A tyrosine sat in the middle of this site, within reach of two helices of an 82-residue minibinder. It belonged to our target, dUTP diphosphatase from Erysipelotrichales. All the structures and effects on binding described here came from a structure prediction model, and none from a laboratory experiment.

The target sequence was: MIEQLHELLEMQRVLDEAILKEHGNVYDEKIAEQMKIALFVELGELMNEMPTKFKHWKKTAKDNREAALVEYVDALHFALSLTNHTVQRGKYDDDYEEYSDLVHLDYSWILYSIMHECCSPDANLKMILGHLFILGNKLGFTWDEVYQVYKAKNQVNYERLANGY

The binder started as: GIADMVFTLMEAVIDAAKQLAAYILNSDDDDDEDTADEADELLLKAMMGITDLAKMDDDDEDAEEKFEEILDIIDEAEDLLR

This is the structural model for those sequences.
């Protein structure tokens, strides 16, 4: 897991640098704010795809696991970006295997924790990624499918760039 | 702008969630547990509302109304926790 996570952080860093060159030159606090807002937009889309988990008042709703996985990976994109903003290349060292007990928390508490980490200047932004992994585990997404979906989306981006069309 | 409204509401949800945590820690019966569940559901609805607000354009005339709607949901949750 940790070696693959370092791979995803580096892939995300490369993508973010390319975007910065097109629109601006510096990952600053304004961009971090945009990434936090985008993260919550994607979490909202994830919640909309899993109403039996997030909308207890809608008992007759049906989940769409395939769409939810895509929205989760979209949220992961922004969480990786925020982690890279605060953690130097190759220095991410959190052990998310020890978070396994936190999957017993209600979904709302995981979301409150992510929101708290987004809002506090003293919060450790890399903990957003950790809580997102807890969320994915609780939803039943395996690391392997999350990893493969992320890489597939990156491959599509590279193919579009290579084709130039 | 929308960003300011979103972060303001996020801070309000966080403050309400801290009150909820304190309420749960001081509670030990079924009626208190039902109240905590109701407040938790309201705060989750508020978070969903925040994600909807975050999608609005800065010039959307309905943004202030949405902001107040979400704030009212948070206030309702806090009232339960008193």
């Amino acid at each position: 897991m940790i070696e693959q996570l370092h791979e995803l952080l580096e892939m995300q860093r490369v993508l973010d640098e390319a975007i910065l060159k097109e629109h601006g030159n510096v990952y600053d606090e304004k961009i971090a704010e945009q990434m936090k807002i985008a993260l919550f937009v994607e979490l909202g889309e994830l919640m909309n795809e899993m109403p039996t988990k997030f909308k207890h008042w809608k008992k007759t709703a049906k989940d769409n696991r395939e769409a939810a996985l895509v929205e989760y990976v979209d949220a992961l994109h922004f969480a990786l970006s925020l982690t890279n903003h605060t953690v130097q290349r190759g220095k991410y060292d959190d052990d998310y295997e020890e978070y396994s007990d936190l999957v017993h928390l209600d979904y709302s508490w995981i979301l409150y924790s992510i929101m708290h980490e987004c809002c506090s200047p003293d919060a450790n932004l890399k903990m957003i990624l950790g809580h997102l992994f807890i969320l994915g585990n609780k939803l039943g997404f395996t690391w392997d499918e999350v990893y493969q979906v992320y890489k597939a989306k990156n491959q599509v981006n590279y193919e579009r760039l290579a084709n130039g069309y | 702008g929308i960003a300011d409204m979103v972060f303001t509401l996020m801070e309000a949800v966080i403050d309400a969630a801290k009150q909820l945590a304190a309420y749960i820690l001081n509670s030990d019966d079924d009626d208190d547990e039902d109240t905590a569940d109701e407040a938790d559901e309201l705060l989750l609805k508020a978070m969903m509302g925040i994600t909807d607000l975050a999608k609005m354009d800065d010039d959307d005339e309905d943004a202030e109304e949405k902001f107040e709607e979400i704030l009212d949901i948070i206030d309702e949750a806090e009232d339960l926790l008193r």

That tyrosine was the target's Tyr112. Binder helix 1 lay along it and the neighbouring Trp109, Met115, His116 and Cys119. Helix 2 hydrogen-bonded to it, and also covered the target's Phe40 and Gly44 and a loop bearing Trp57. Each mutant was built on the best design so far, which we call the working design, and was judged against it.

We begin with E41D and L71Q. The binder's Glu41, on helix 2, rested against target Trp57, while its Leu71, on helix 3, had no steady partner on the target. Predicted affinity stayed about the same, and neither mutation was kept. Asp41 hydrogen-bonded to target His56 instead, perhaps an even trade.

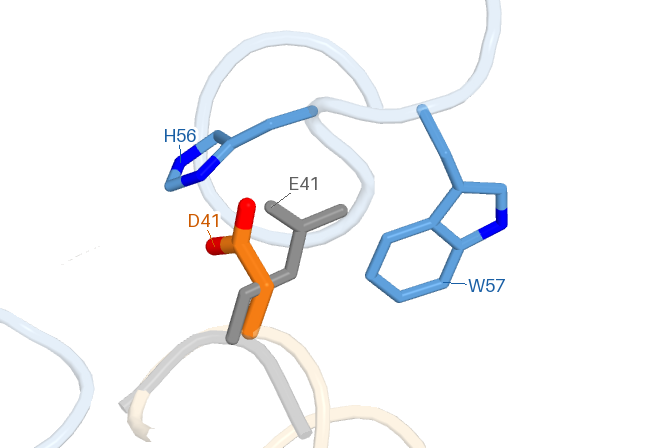
E41D is shown with the old side chain in gray, the new one in orange, and target His56 and Trp57 in blue. Here and below, any dashes link polar atoms that lie close in one sampled model; only those that persist from model to model count as bonds in the text.

E11R replaced a helix 1 glutamate that only grazed target Cys119. This mutation was expected to enhance affinity, and it entered the working design. Arg11 settled against Cys119, while the binder's Ile14 moved from that cysteine to Tyr112. The longer side chain probably covered surface that glutamate could hardly reach.

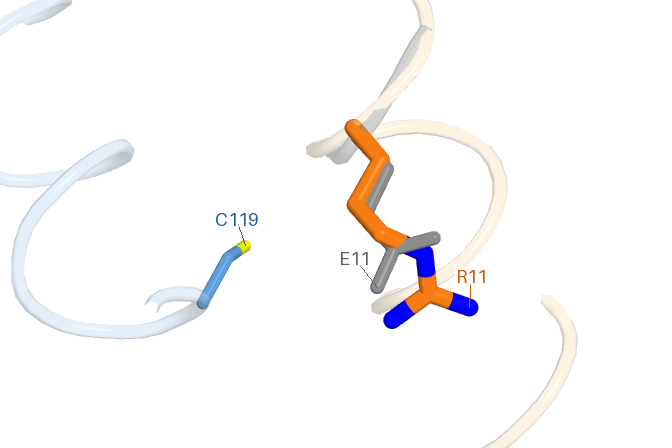
E11R is shown beside target Cys119.

Next came R11D and E41R, changing the binder residues that lay against target Cys119 and Trp57. The pair was expected to reduce affinity. Asp11 scarcely reached the cysteine, and Arg41 turned to target His56. That fitted a need for length at position 11, although either mutation could have contributed.

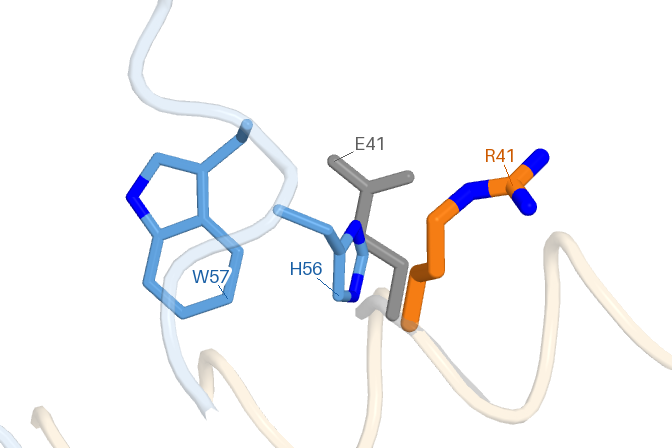
E41R is shown with target His56 and Trp57.

I14G removed a helix 1 side chain nestled among target Tyr112, Met115 and His116, and K45E reversed the charge of a helix 2 lysine lying on target Trp57. Modelled affinity fell. Gly14 only brushed the target, and the binder's new Glu45 found no lasting partner. Lost packing was a likely cause, along with glycine's tendency to loosen helices.

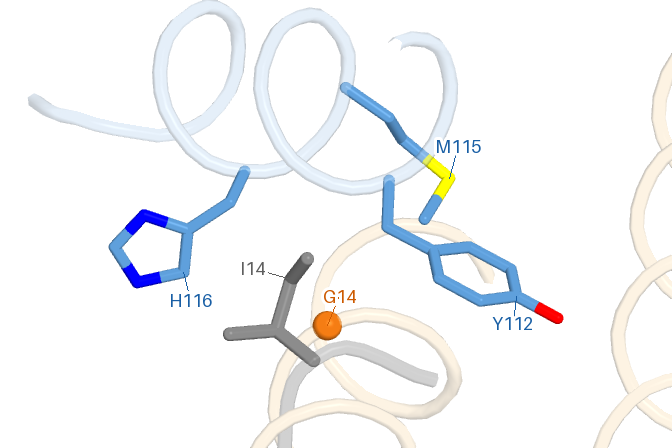
I14G is shown facing target Tyr112, Met115 and His116.

L20Y and K45Y put tyrosines where the binder's Leu20, on helix 1, met target Trp109 and its Lys45 met Trp57. This mutant was expected to reduce affinity sharply. Both tyrosines still lay against their tryptophans, so the contacts offered no clear explanation.

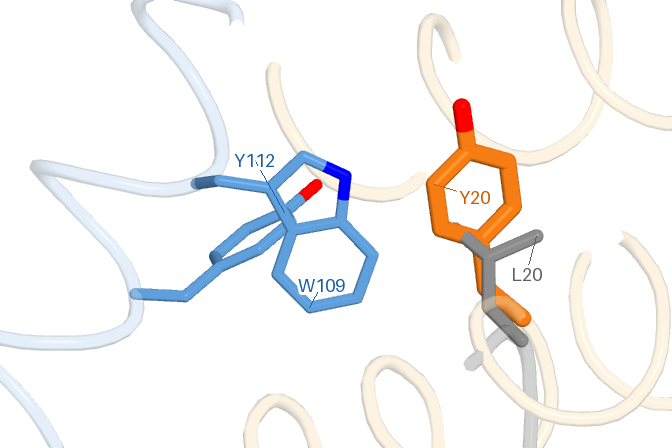
L20Y is shown near target Trp109 and Tyr112.

The following mutant combined A21Y and T51V. On helix 1, Ala21 had been skimming target Trp109, and on helix 2, Thr51 sat over target Phe40 and Gly44. Affinity was expected to change little, and the working design stood. Tyr21 reached target His56, Ser108 and Trp109 and hydrogen-bonded to Asp106, while Val51 shifted to target Val41. The binder's Ala17 lost Trp109, so gains and losses may have cancelled.

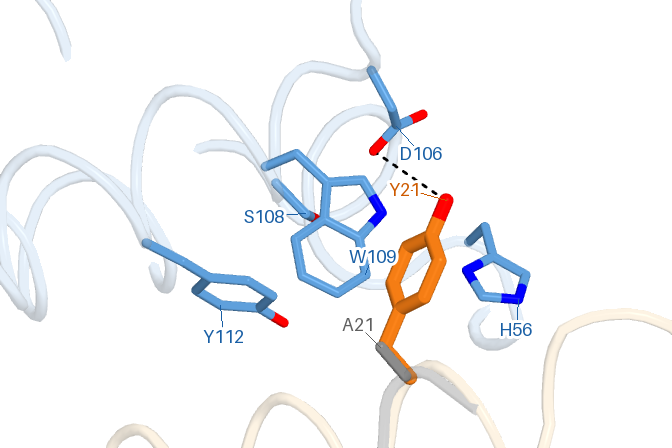
A21Y is shown with target His56, Asp106, Ser108 and Trp109, the old binder laid onto the new pose.

R11S and V13F both fell on helix 1, where Arg11 touched target Cys119 and Val13 touched target Tyr112 and Met115. A large drop in affinity was predicted. Ser11 hardly met the cysteine, Phe13 went to target Phe40, and the whole binder shifted, pulling its Ala17 and Leu20 off Trp109. Possibly the ring was too big for the valine's place, though the arginine was lost at the same time.

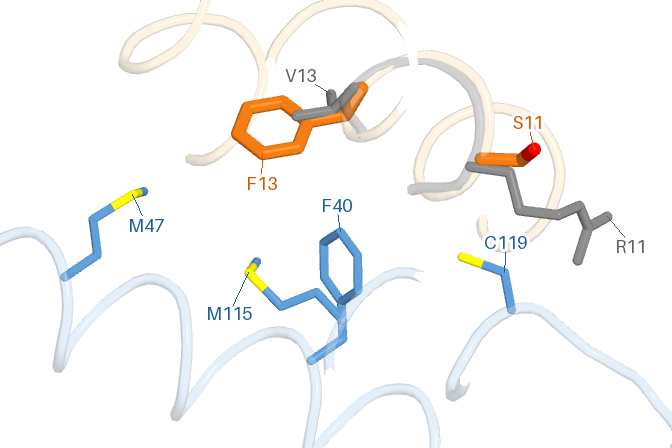
V13F and R11S are shown with target Phe40, Met115 and Cys119, the old binder laid onto the new pose.

A17I enlarged a helix 1 alanine lying against target Trp109 and Tyr112, and E41L replaced the glutamate beside target Trp57. Together they were expected to reduce affinity. Both new residues kept those partners, but the binder's Val13 and Ile14 came away from Tyr112. The bulkier isoleucine may have propped the helix off the surface.

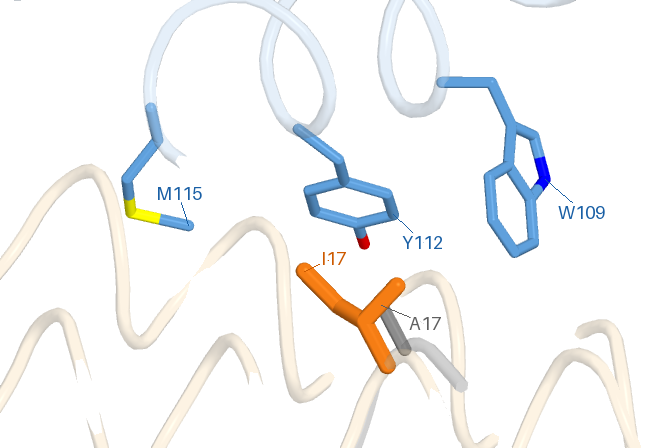
A17I is shown against target Trp109, Tyr112 and Met115.

On helix 2, T51N changed the threonine over target Phe40 and Gly44, and A54V changed an alanine at the fringe of target Ile37 and Val41. Computed affinity dropped steeply. Val54 did engage Ile37, but Asn51 left the threonine's seat and merely grazed Val41. A polar amide probably suited that nonpolar patch poorly, though it was not tested alone.

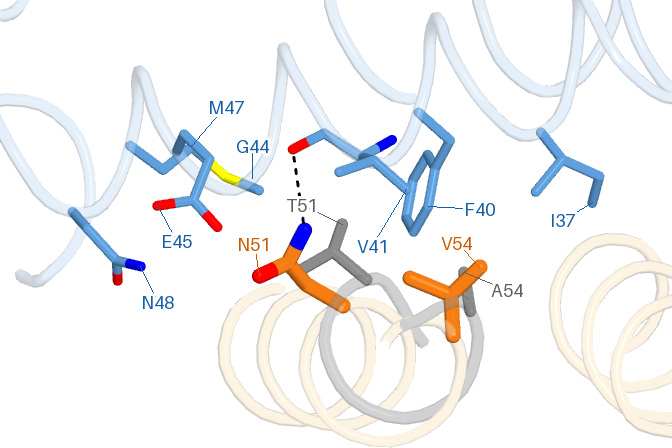
T51N and A54V are shown with target Ile37, Phe40, Val41 and Gly44.

D40E and L44V lay earlier in the same helix. Asp40 hydrogen-bonded to target Ser108 and Tyr112, and Leu44 sat loosely among target Phe54, Trp57, Leu111 and Tyr112. These mutations were expected to reduce affinity greatly. Glu40 kept the bond to Ser108, lost the one to Tyr112, and held its negative charge near target Asp106, while Val44 made only faint contact. Repulsion, the missing bond and the smaller side chain at 44 could all have mattered.

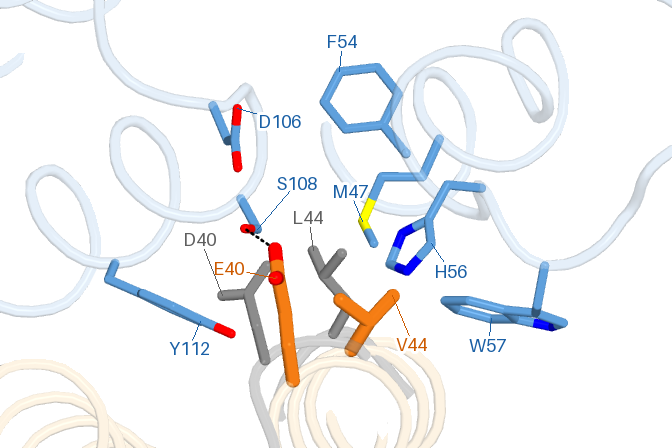
D40E and L44V are shown with target Phe54, Asp106, Ser108 and Tyr112.

K45Q then appeared with T51V, altering the lysine on target Trp57 and the threonine on target Phe40 and Gly44. The combination was expected to enhance affinity, and both mutations joined the working design. Each new residue kept the old partners, and the binder's Met48 gained target Gly44. Valine has threonine's shape with a methyl in place of the hydroxyl, which plausibly suited the patch. Yet T51V had brought no net gain alongside A21Y, so the credit could not be assigned.

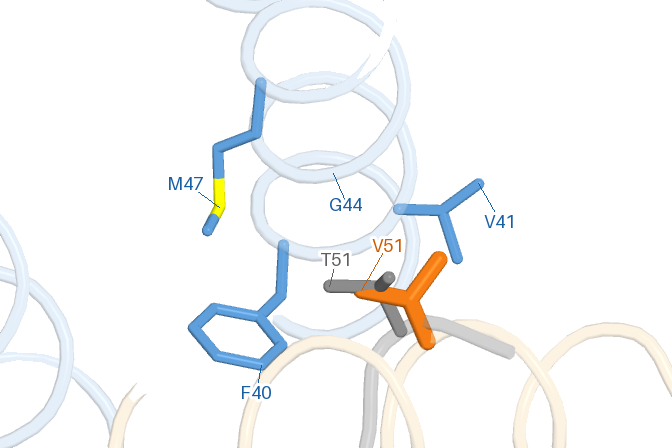
T51V is shown over target Phe40, Val41 and Gly44.

I14V trimmed the isoleucine touching target Met115 and His116, while D40N replaced the aspartate bonded to target Ser108 and Tyr112. Predicted affinity rose, and this mutant became the working design. Those contacts all persisted, including a backbone hydrogen bond with Tyr112. One reasonable reading was that asparagine preserved the bonds while removing a negative charge near target Asp106, but the valine may have helped too.

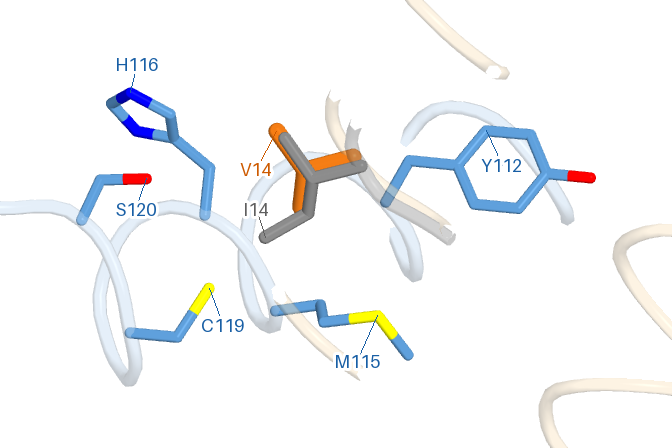
I14V is shown with target Tyr112, Met115, His116 and Cys119.

F7H and K18E took us back to helix 1. Phe7 spread across target Glu33, Lys36, Ile37 and Cys119, whereas Lys18 just reached target His116. The mutant was expected to reduce affinity. His7 exchanged that broad packing for a hydrogen bond to Glu33, and Glu18 made no stable contact. An added hydrogen bond apparently could not repay the loss of a well-seated hydrophobic ring, though the charge reversal may have shared the blame.

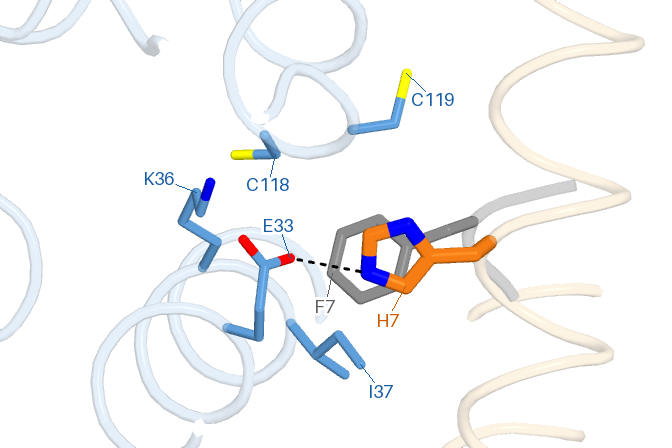
F7H is shown among target Glu33, Lys36, Ile37 and Cys119.

L43K and V51S brought polar groups to helix 2, where Leu43 leaned on target Tyr112 and Val51 on target Gly44. The expected loss of affinity was large. Lys43 kept little hold on the tyrosine, and Ser51 hydrogen-bonded to the backbone of target Phe40 and Val41. The binder's Leu44, Met47 and Met48 all lost some packing, suggesting that the helix's hydrophobic face had loosened.

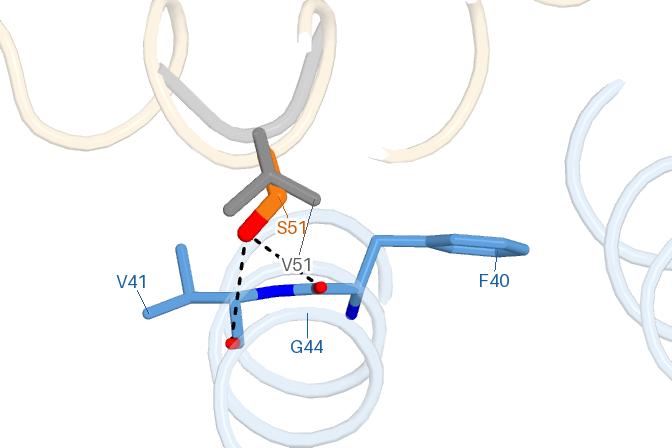
V51S is shown with target Phe40, Val41 and Gly44.

Another mutant paired L43Y with M47Y. The binder's Leu43 touched target Tyr112, and its Met47 reached into a pocket formed by the target's Phe40, Met47, Leu111 and Met115. The two tyrosines were expected to reduce affinity. Tyr43 stayed on Tyr112, while Tyr47 bonded to the Phe40 backbone and lost Leu111. The binder's Asn40 also lost its backbone bond with Tyr112, so accommodating the rings may have displaced the helix.

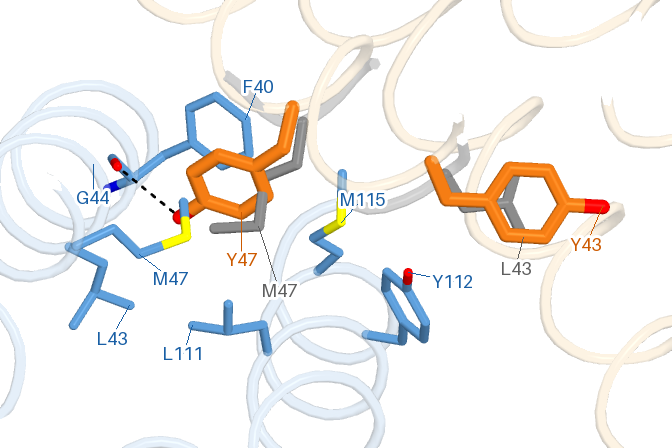
M47Y and L43Y are shown with target Phe40, Met47, Leu111, Tyr112 and Met115.

L43M changed that same leucine on target Tyr112 by itself. It was expected to leave affinity much as it was, and leucine was retained. Methionine made the same contact, so either aliphatic side chain seemed adequate.

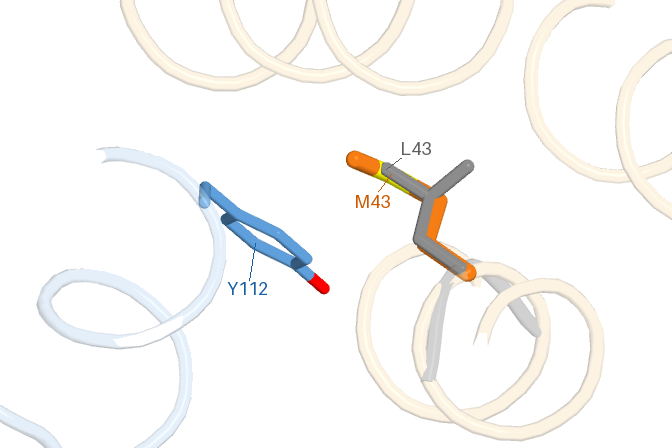
L43M is shown beside target Tyr112.

E41F and M47F placed phenylalanines where the binder's glutamate met target Trp57 and its methionine filled the hydrophobic pocket. No real change in affinity was predicted, and neither was carried forward. Phe41 lay on Trp57, which the binder's Gln45 gave up, and Phe47 kept the pocket contacts while adding the target's Leu43. The pocket therefore appeared able to take a ring, hinting that the earlier difficulty lay with the hydroxyl of Tyr47 or with Tyr43.

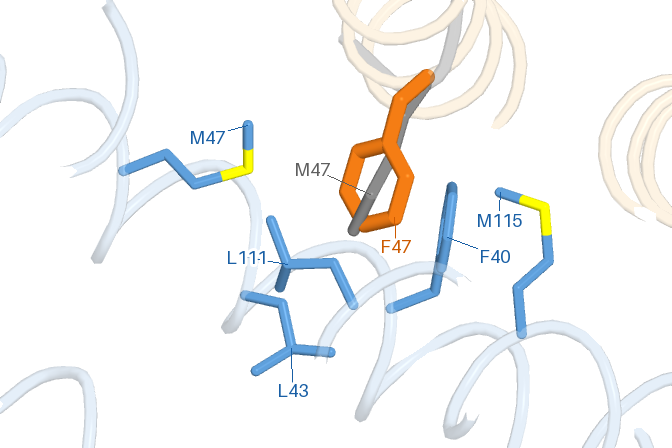
M47F is shown among target Phe40, Leu43, Met47, Leu111 and Met115.

K18E and L44A changed the lysine that brushed target His116 and the leucine now resting on target Trp57 and Ser108. This pair was expected to reduce affinity. Glu18 remained at the margin of His116, but Ala44 lost both partners and only skimmed target Tyr112. The space left by leucine was the likelier cause, although K18E was never tried alone.

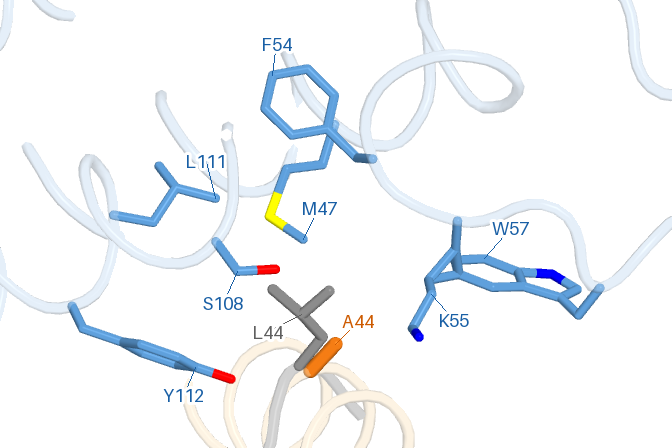
L44A is shown with target Trp57, Ser108 and Tyr112.

The best design overall thus carried E11R, I14V, D40N, K45Q and T51V. Together these were expected to enhance affinity greatly over the start, and the interface was predicted with confidence.

Its sequence was: GIADMVFTLMRAVVDAAKQLAAYILNSDDDDDEDTADEANELLLQAMMGIVDLAKMDDDDEDAEEKFEEILDIIDEAEDLLR

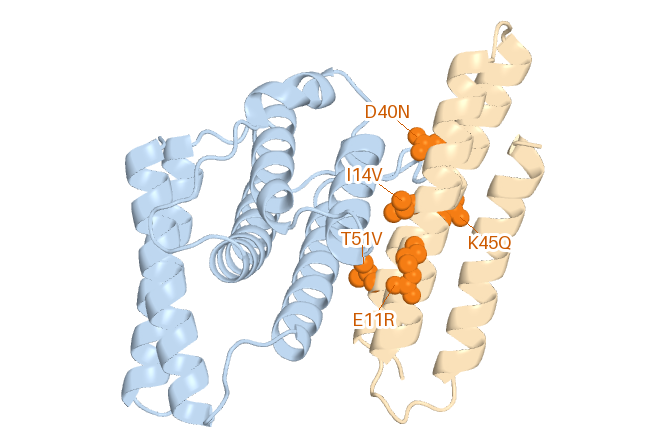
The final complex is shown with the target in pale blue, the binder in pale orange, and side chains that differ from the start as orange spheres.

So what did this target want from a binder? The predictions favored two helices presenting a closely fitted, mostly hydrophobic face. On helix 1, that meant an aromatic Phe7 against target Ile37, Met10 against target Phe40 and Met115, and a long Arg11 reaching target Cys119. Compact residues at binder positions 13, 14 and 17 lined the stretch from target Tyr112 to His116, and Leu20 covered target Trp109.

On helix 2, they favored a neutral hydrogen-bonding residue at position 40 for target Ser108 and Tyr112, substantial aliphatic side chains at 43 and 44, and methionine or phenylalanine at 47. Glutamine at 45 lay on target Trp57, with methionine at 48 and valine at 51 over target Gly44. Position 41 seemed fairly tolerant, and the salt bridge from binder Lys55 to target Glu45 went untested.

The things to avoid, inferred from paired mutations, were extra bulk at binder positions 13, 17 and 20, stripped-down side chains at 14 and 44, polar replacements at 7, 43, 47 and 51, and negative charge near target Asp106. In these models, a new hydrogen bond did not improve a design when it came at the cost of packing.